# Reading a minibinder interface on a bacterial peroxiredoxin

An arginine stands out on a loop of our target, a bacterial thioredoxin-dependent peroxiredoxin, offering hydrogen bonds beside a greasy leucine and isoleucine. Facing it is a 77-residue helical minibinder.

Target sequence: MSWLWSDPLPVGTQAPDFSVSDEHGHPARLYNLRGHNVVLIFYPGDNTSVCRAQLCEFRDRWQQAKQRNTLVFGVNPGNAGSHISFREKNNLPFPLLIDAGRAIASSYQCNGLIVKRTVYLIDAKGVIRYAKRGKPSVEEVLAAAR

Starting binder: QSELEEIKGHGYVPSHVQIRAFYNFMRAEPGVPFEDALIILRSNTLSFARAKGLDERRTRRALRRAIRQIRREERRR

Modelled complex:
Amino acid sequence: MSWLWSDPLPVGTQAPDFSVSDEHGHPARLYNLRGHNVVLIFYPGDNTSVCRAQLCEFRDRWQQAKQRNTLVFGVNPGNAGSHISFREKNNLPFPLLIDAGRAIASSYQCNGLIVKRTVYLIDAKGVIRYAKRGKPSVEEVLAAAR
Amino acid sequence: QSELEEIKGHGYVPSHVQIRAFYNFMRAEPGVPFEDALIILRSNTLSFARAKGLDERRTRRALRRAIRQIRREERRR
């Protein structure tokens, strides 16, 4: 099992830049988000139960993210329609990035036949301060947002 | 380890055996219902093929074959 999963990028690494659109066509370029902490949630599938639970937990703690100057993005290769459906059905207050070519997943070592469930927190200077496979608690992730 | 790494766009198509292996690996994650696992497998196999410039038609055929077999086995439980 574990040998099929590369580790996430190390804490202290400069986060790879990206430039993609969210589900509504709004551009998101990591370099332009300097000054904010950024959470990236790599998840394997729109409209699936574990992914819903994970993203809804970030929704439920949305005020804590805002208090820590933290933007949140879901990252998945699904198209705009799939992302819109997922976001609307669950009242997610944050965008879902369209990683159609899997370029973001690849550069963040979340690639494979199946996208590897992973959470990163990137600080306001673009440095990775948290990286973990699976479904860590929102509190644990946001604790790295200093 | 490298046997399951990306293949560099040389017309490669994931075999139904490889697709099946990824289904089993993903299914091992606790709390993933059967139908969710199929949604994830379908969408991720196709997005992988597109990202790598692989033959999408052959990939869809391999995917349908693997899912049909997976569904048959699930019904026998």

The structures and outcomes below are computed by a structural model, so they are plausible predictions that no measurement has checked.

That arginine, target R102, hydrogen-bonds with N44 and S47 on the binder's third helix, while the second helix leans against target L113 and I114. Each step makes swaps in the incumbent, the best design so far. Residues belong to the binder unless marked as the target's.

## Step 1

Q: E29, in a loop, forms a salt bridge with target R117, A51 rests against target G101 and R102, and L4 has no lasting contact. What does L4E+E29D+A51R do?

A: Computed binding goes down sharply, and the binder cannot be placed reliably. Arginine may be too large for alanine's niche, though the other swaps could contribute.

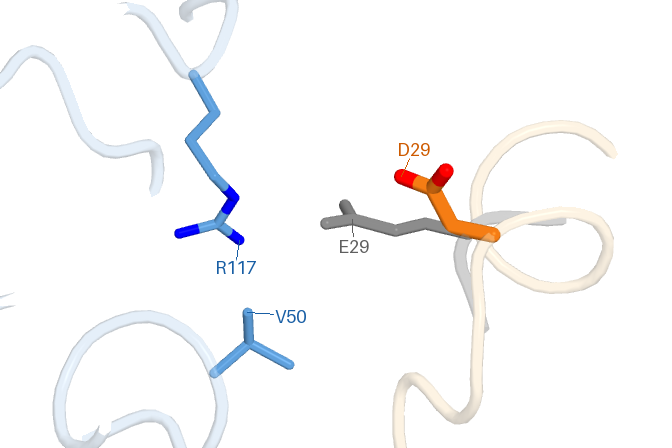
E29D overlaid on the earlier pose near target V50 and R117, with the old side chain gray, the new one orange and target residues blue. Throughout, dashed lines are the polar contacts of just the one model drawn; the text counts only contacts that most of the models share.

## Step 2

Q: N44 hydrogen-bonds to target R102 and the backbone of target P44 and V115, and touches target I114. E3 has no regular partner. How does E3F+N44M fare?

A: The modelled interface deteriorates badly, leaving no dependable pose. The likely cause is that methionine lacks the amide with which asparagine donates and accepts hydrogen bonds.

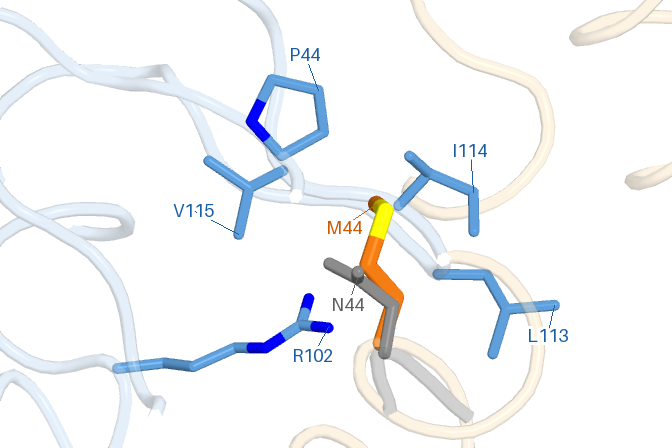
N44M overlaid on the earlier pose, among target P44, R102, L113, I114 and V115.

## Step 3

Q: F22 lies against target L113 and I114. D36, early in helix 3, touches target T48 and hydrogen-bonds to the backbone and side chain of target S49. What follows from F22Y+D36P?

A: The pair is computed to be highly unfavorable, with no settled placement. Proline cannot reproduce aspartate's hydrogen bonds, and tyrosine's hydroxyl may suit the greasy patch poorly.

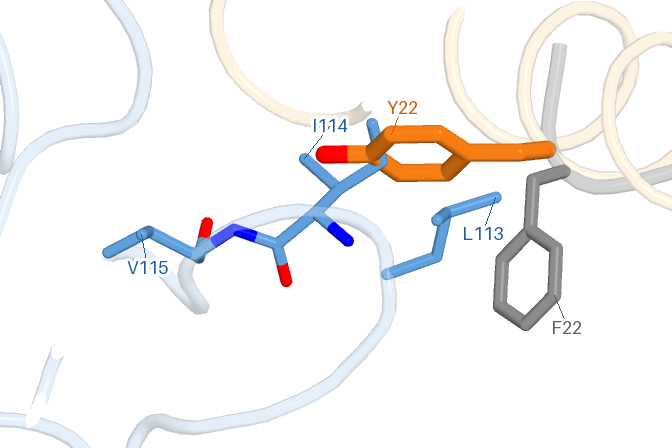
F22Y overlaid on the earlier pose beside target L113, I114 and V115.

## Step 4

Q: E6Q+D36S changes a noncontacting residue of helix 1 and gives target S49 a smaller polar partner. What happens?

A: The modelled interaction gets much weaker and the pose becomes uncertain. Serine can hydrogen-bond, but probably lacks the reach and charge that suit aspartate to a backbone NH.

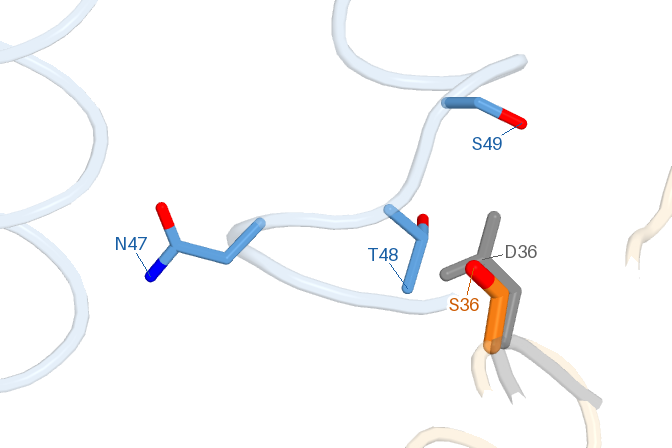
D36S overlaid on the earlier pose beside target N47, T48 and S49.

## Step 5

Q: F25 touches target W5, D36 holds target S49, and I40 nestles among target P44, T48 and I114. What about F25M+D36H+I40R?

A: Computed binding goes down steeply, and no trustworthy arrangement emerges. Putting a charge in I40's largely nonpolar niche and removing the carboxylate at 36 are both plausible causes.

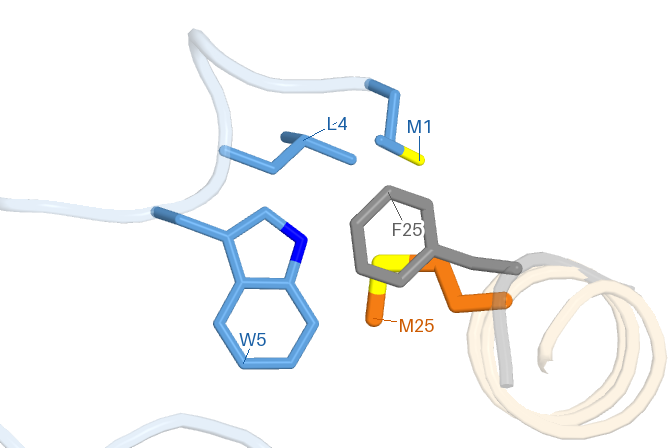
F25M overlaid on the earlier pose near target M1, L4 and W5.

## Step 6

Q: Q1 has no lasting contact, while E29 pairs with target R117. Where does Q1V+E29T lead?

A: Computed binding stays about level, and the incumbent remains. Neither new residue holds the target, and F48 loses contact with target L113. The salt bridge appears dispensable here.

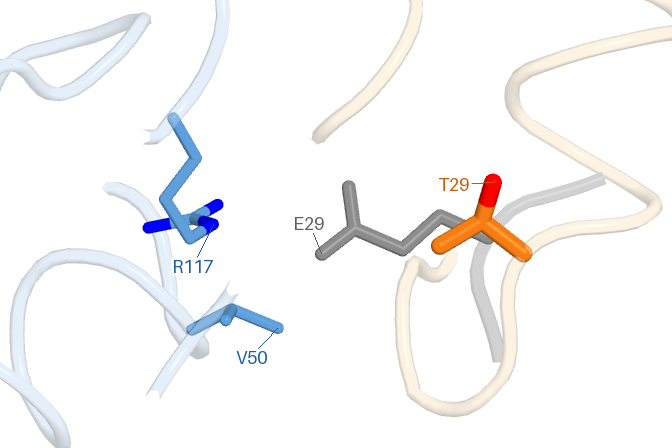
E29T with target V50 and R117.

## Step 7

Q: S47 touches target P77 and hydrogen-bonds to target R102, while F48 covers target G112 and L113. What does S47Y+F48I bring?

A: The modelled interface deteriorates greatly, and its geometry is unresolved. Tyrosine may crowd serine's small space, and isoleucine may not replace a flat ring lying across the loop.

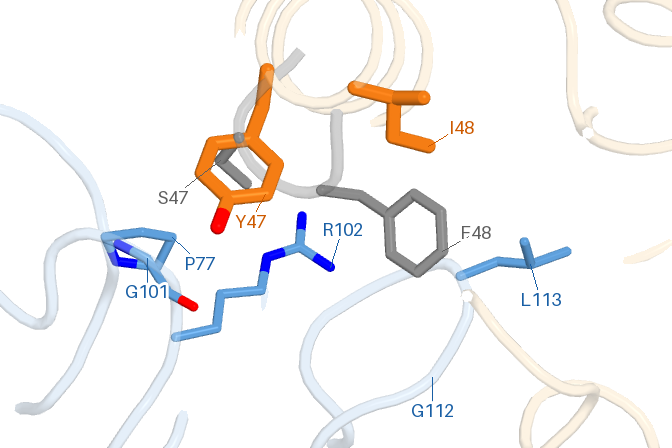
S47Y+F48I with target P77, G101, R102, G112 and L113.

## Step 8

Q: Q18F+D36L alters a helix 2 residue with no regular partner and the aspartate facing target T48 and S49. How does the model respond?

A: The modelled interaction gets far weaker, without a credible pose. Leucine resembles aspartate in shape but its side chain cannot hydrogen-bond, suggesting that shape alone is insufficient here.

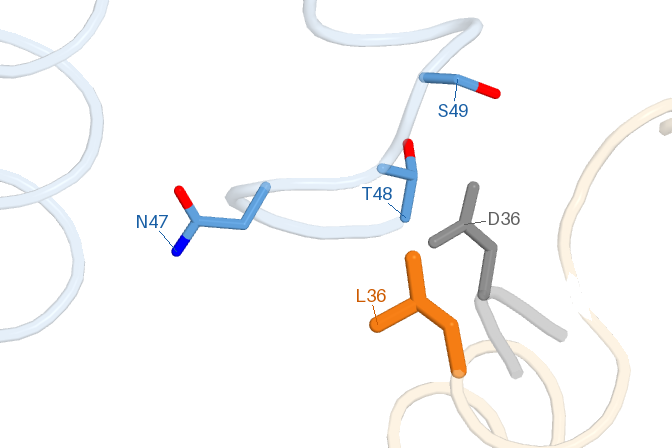
D36L with target N47, T48 and S49.

## Step 9

Q: Q1R+E29L+P30G changes the free first residue, the partner of target R117, and a loop proline that grazes target V50. What is the effect?

A: The trio is computed to be strongly unfavorable, and placement is unreliable. Since step 6 tolerates losing the salt bridge, a loop loosened by glycine or an ill-suited leucine is a likelier explanation.

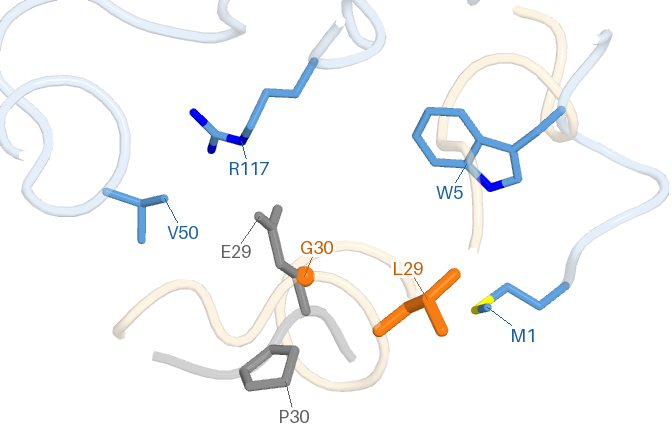
E29L+P30G overlaid on the earlier pose near target M1, W5, V50 and R117.

## Step 10

Q: E3 makes no lasting contact, and S47 sits by target P77 and R102. What comes of E3Q+S47Q, which keeps both polar?

A: Computed binding goes down, and the pose is in doubt. Glutamine may be too long to hydrogen-bond where serine does.

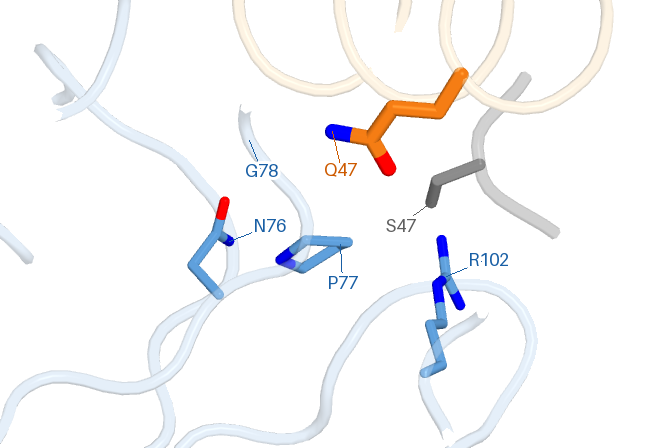
S47Q with target N76, P77, G78 and R102.

## Step 11

Q: M26 leans on target I114, and E29 complements the charge of target R117. How does M26S+E29K turn out?

A: The modelled interaction gets weaker, with no clear docking position. Lysine may repel target R117, and serine probably gives up the nonpolar contact methionine makes in this pose.

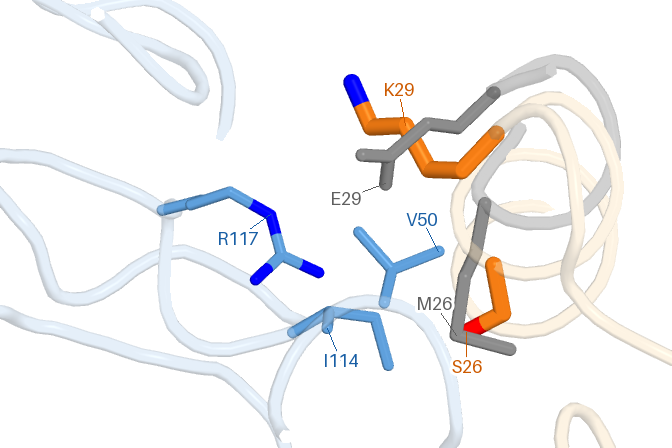
M26S+E29K with target V50, I114 and R117.

## Step 12

Q: P33, in the loop before helix 3, brushes target S49, and nearby E35 has no regular partner. What does P33V+E35R do?

A: Computed binding goes up greatly, making this the incumbent. Neither new residue holds the target, but Y12 gains contact with target M1, F22 with target W5, and F48 with target R102. Altered charge or loop geometry may help seat the binder, though local contacts do not explain the gain.

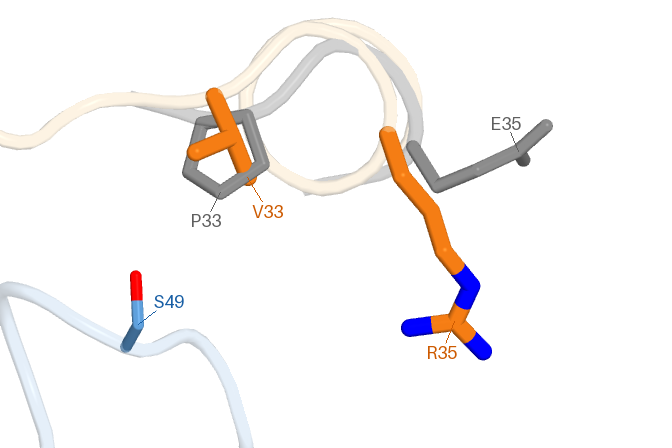
P33V+E35R with target S49.

## Step 13

Q: V32 skims target V50, L41 skims target L113 and I114, and F48 lies against target R102, G112 and L113. What about V32E+L41F+F48Y?

A: The modelled interface deteriorates severely, and no reliable pose remains. A charge beside valine, extra bulk at 41 or a buried hydroxyl at 48 could each be responsible.

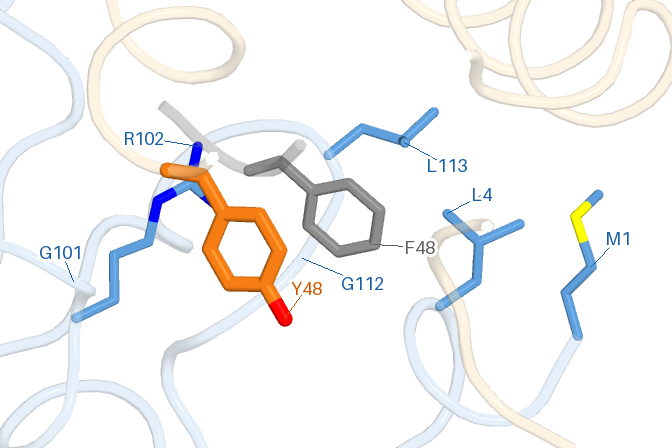
F48Y with target M1, L4, G101, R102, G112 and L113.

## Step 14

Q: In helix 2, V17 has no lasting contact and F25 meets target W5, while loop residue V32 grazes target V50. How does V17I+F25Y+V32A fare?

A: The modelled interface improves, and this becomes the incumbent. The pose shifts: Y25 settles against target I114, I17 brushes target L113, and A32 still grazes target V50. V13 replaces P14 against target L113, while Y12 leaves target M1 and F22 leaves target L4. A better fit around the nonpolar loop may explain the gain, but no swap is isolated.

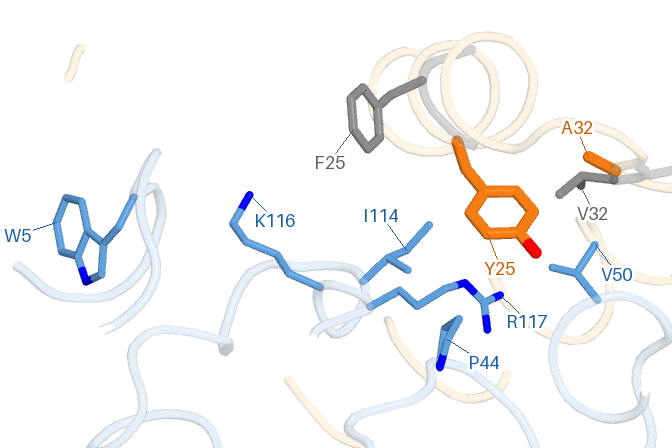
F25Y+V32A with target W5, P44, V50, I114, K116 and R117.

## Step 15

Q: L4 now rests on target W3, while Q1 remains free. What follows from Q1H+L4F?

A: Computed binding goes down sharply. H1 stays free, and F4 only skims target G112 and L113 in a shifted pose. P14, F22 and L41 gain contact with target L113, but V13 loses it, Y25 leaves target I114, and E29 loses its salt bridge. The larger ring may steer the binder into a poorer fit.

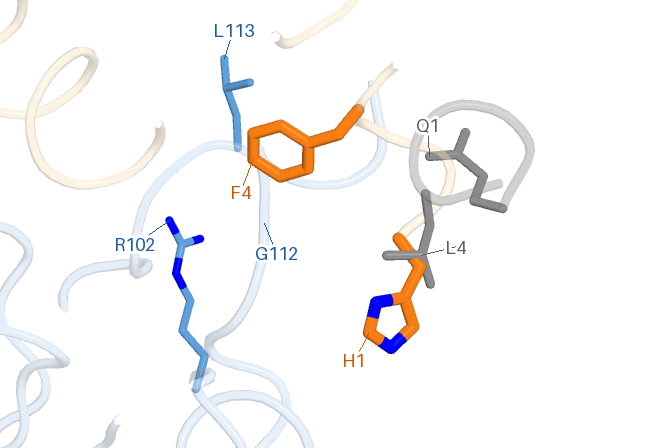
Q1H+L4F near target R102, G112 and L113, with the old binder overlaid on the new pose.

## Step 16

Q: M26 no longer has a regular partner, and V33 brushes target S49. What happens with M26R+V33P?

A: The modelled interaction gets stronger, and both swaps carry forward. R26 makes no lasting contact, P33 also brushes target S49, and S47 regains contact with target P77. These contacts explain little, although proline might stiffen the loop. Its return suggests that valine is not essential to the gain in step 12.

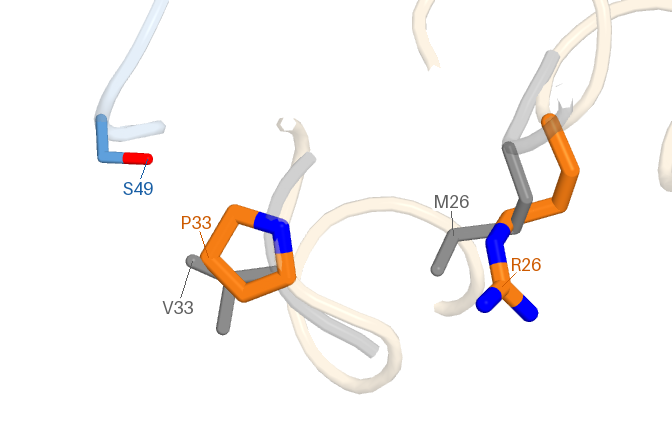
M26R+V33P with target S49.

## Step 17

Q: Q1 now grazes target M1, Q18 lies against target L113, and D36 still holds target T48 and S49. Where does Q1N+Q18N+D36P lead?

A: The combination is computed to be very unfavorable, and the pose cannot be trusted. As in step 3, proline removes the carboxylate, probably a major cost, and the shorter N18 may also lose packing.

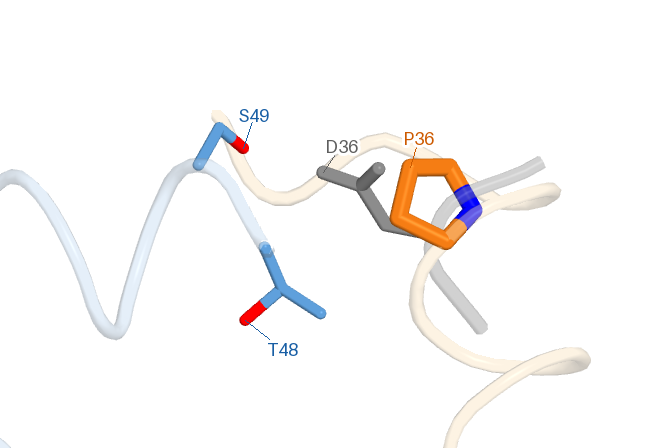
D36P with target T48 and S49.

## Step 18

Q: I40 sits among target P44, T48 and I114, and S47 meets target P77 and R102. What does I40F+S47F bring?

A: The modelled interaction gets much weaker. F40 keeps isoleucine's partners and also reaches target C51. F47 meets target G78 instead of serine's partners, and A51 loses contact with target R102. The lost hydrogen bond, perhaps with crowding by either ring, seems to outweigh the added packing.

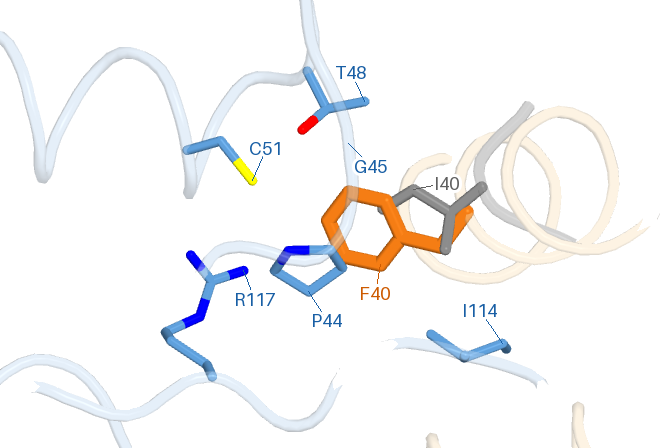
I40F with target P44, G45, T48, C51, I114 and R117.

## The resulting design

The best design comes from step 16 and carries V17I+F25Y+M26R+V32A+E35R, with position 33 back to proline. Its computed binding is far above that of the start, and its interface is predicted with confidence.

Final binder: QSELEEIKGHGYVPSHIQIRAFYNYRRAEPGAPFRDALIILRSNTLSFARAKGLDERRTRRALRRAIRQIRREERRR

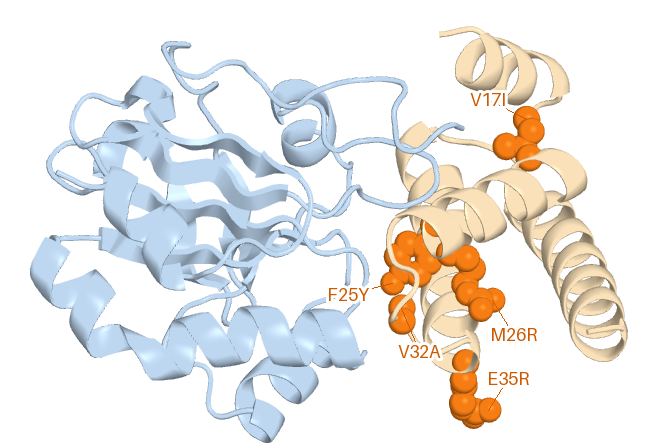
The whole final complex, with the target pale blue, the binder pale orange, and side chains that differ from the start as orange spheres.

## What this target wants

The predictions favor a third helix with compact polar side chains: D36 for target S49, N44 for target R102 and the backbone of target P44 and V115, and a small S47 beside target P77 and R102. Nonpolar residues surround them, with I39 and I40 on target T48, the F48 ring across target G112 and L113, and a small A51 against target G101. V13, Q18, A21 and Y25 supply further packing around target L113 and I114.

The salt bridge from E29 to target R117 appears optional, and the predicted gains come from swaps around the edges of the core. The predictions disfavor designs that replace D36 or N44, enlarge I40, S47 or A51, alter the F48 ring, or put a positive charge at 29 or a bulky ring at 4. Because the swaps come in groups, the evidence is firmest where it repeats: keep aspartate at 36 and serine at 47.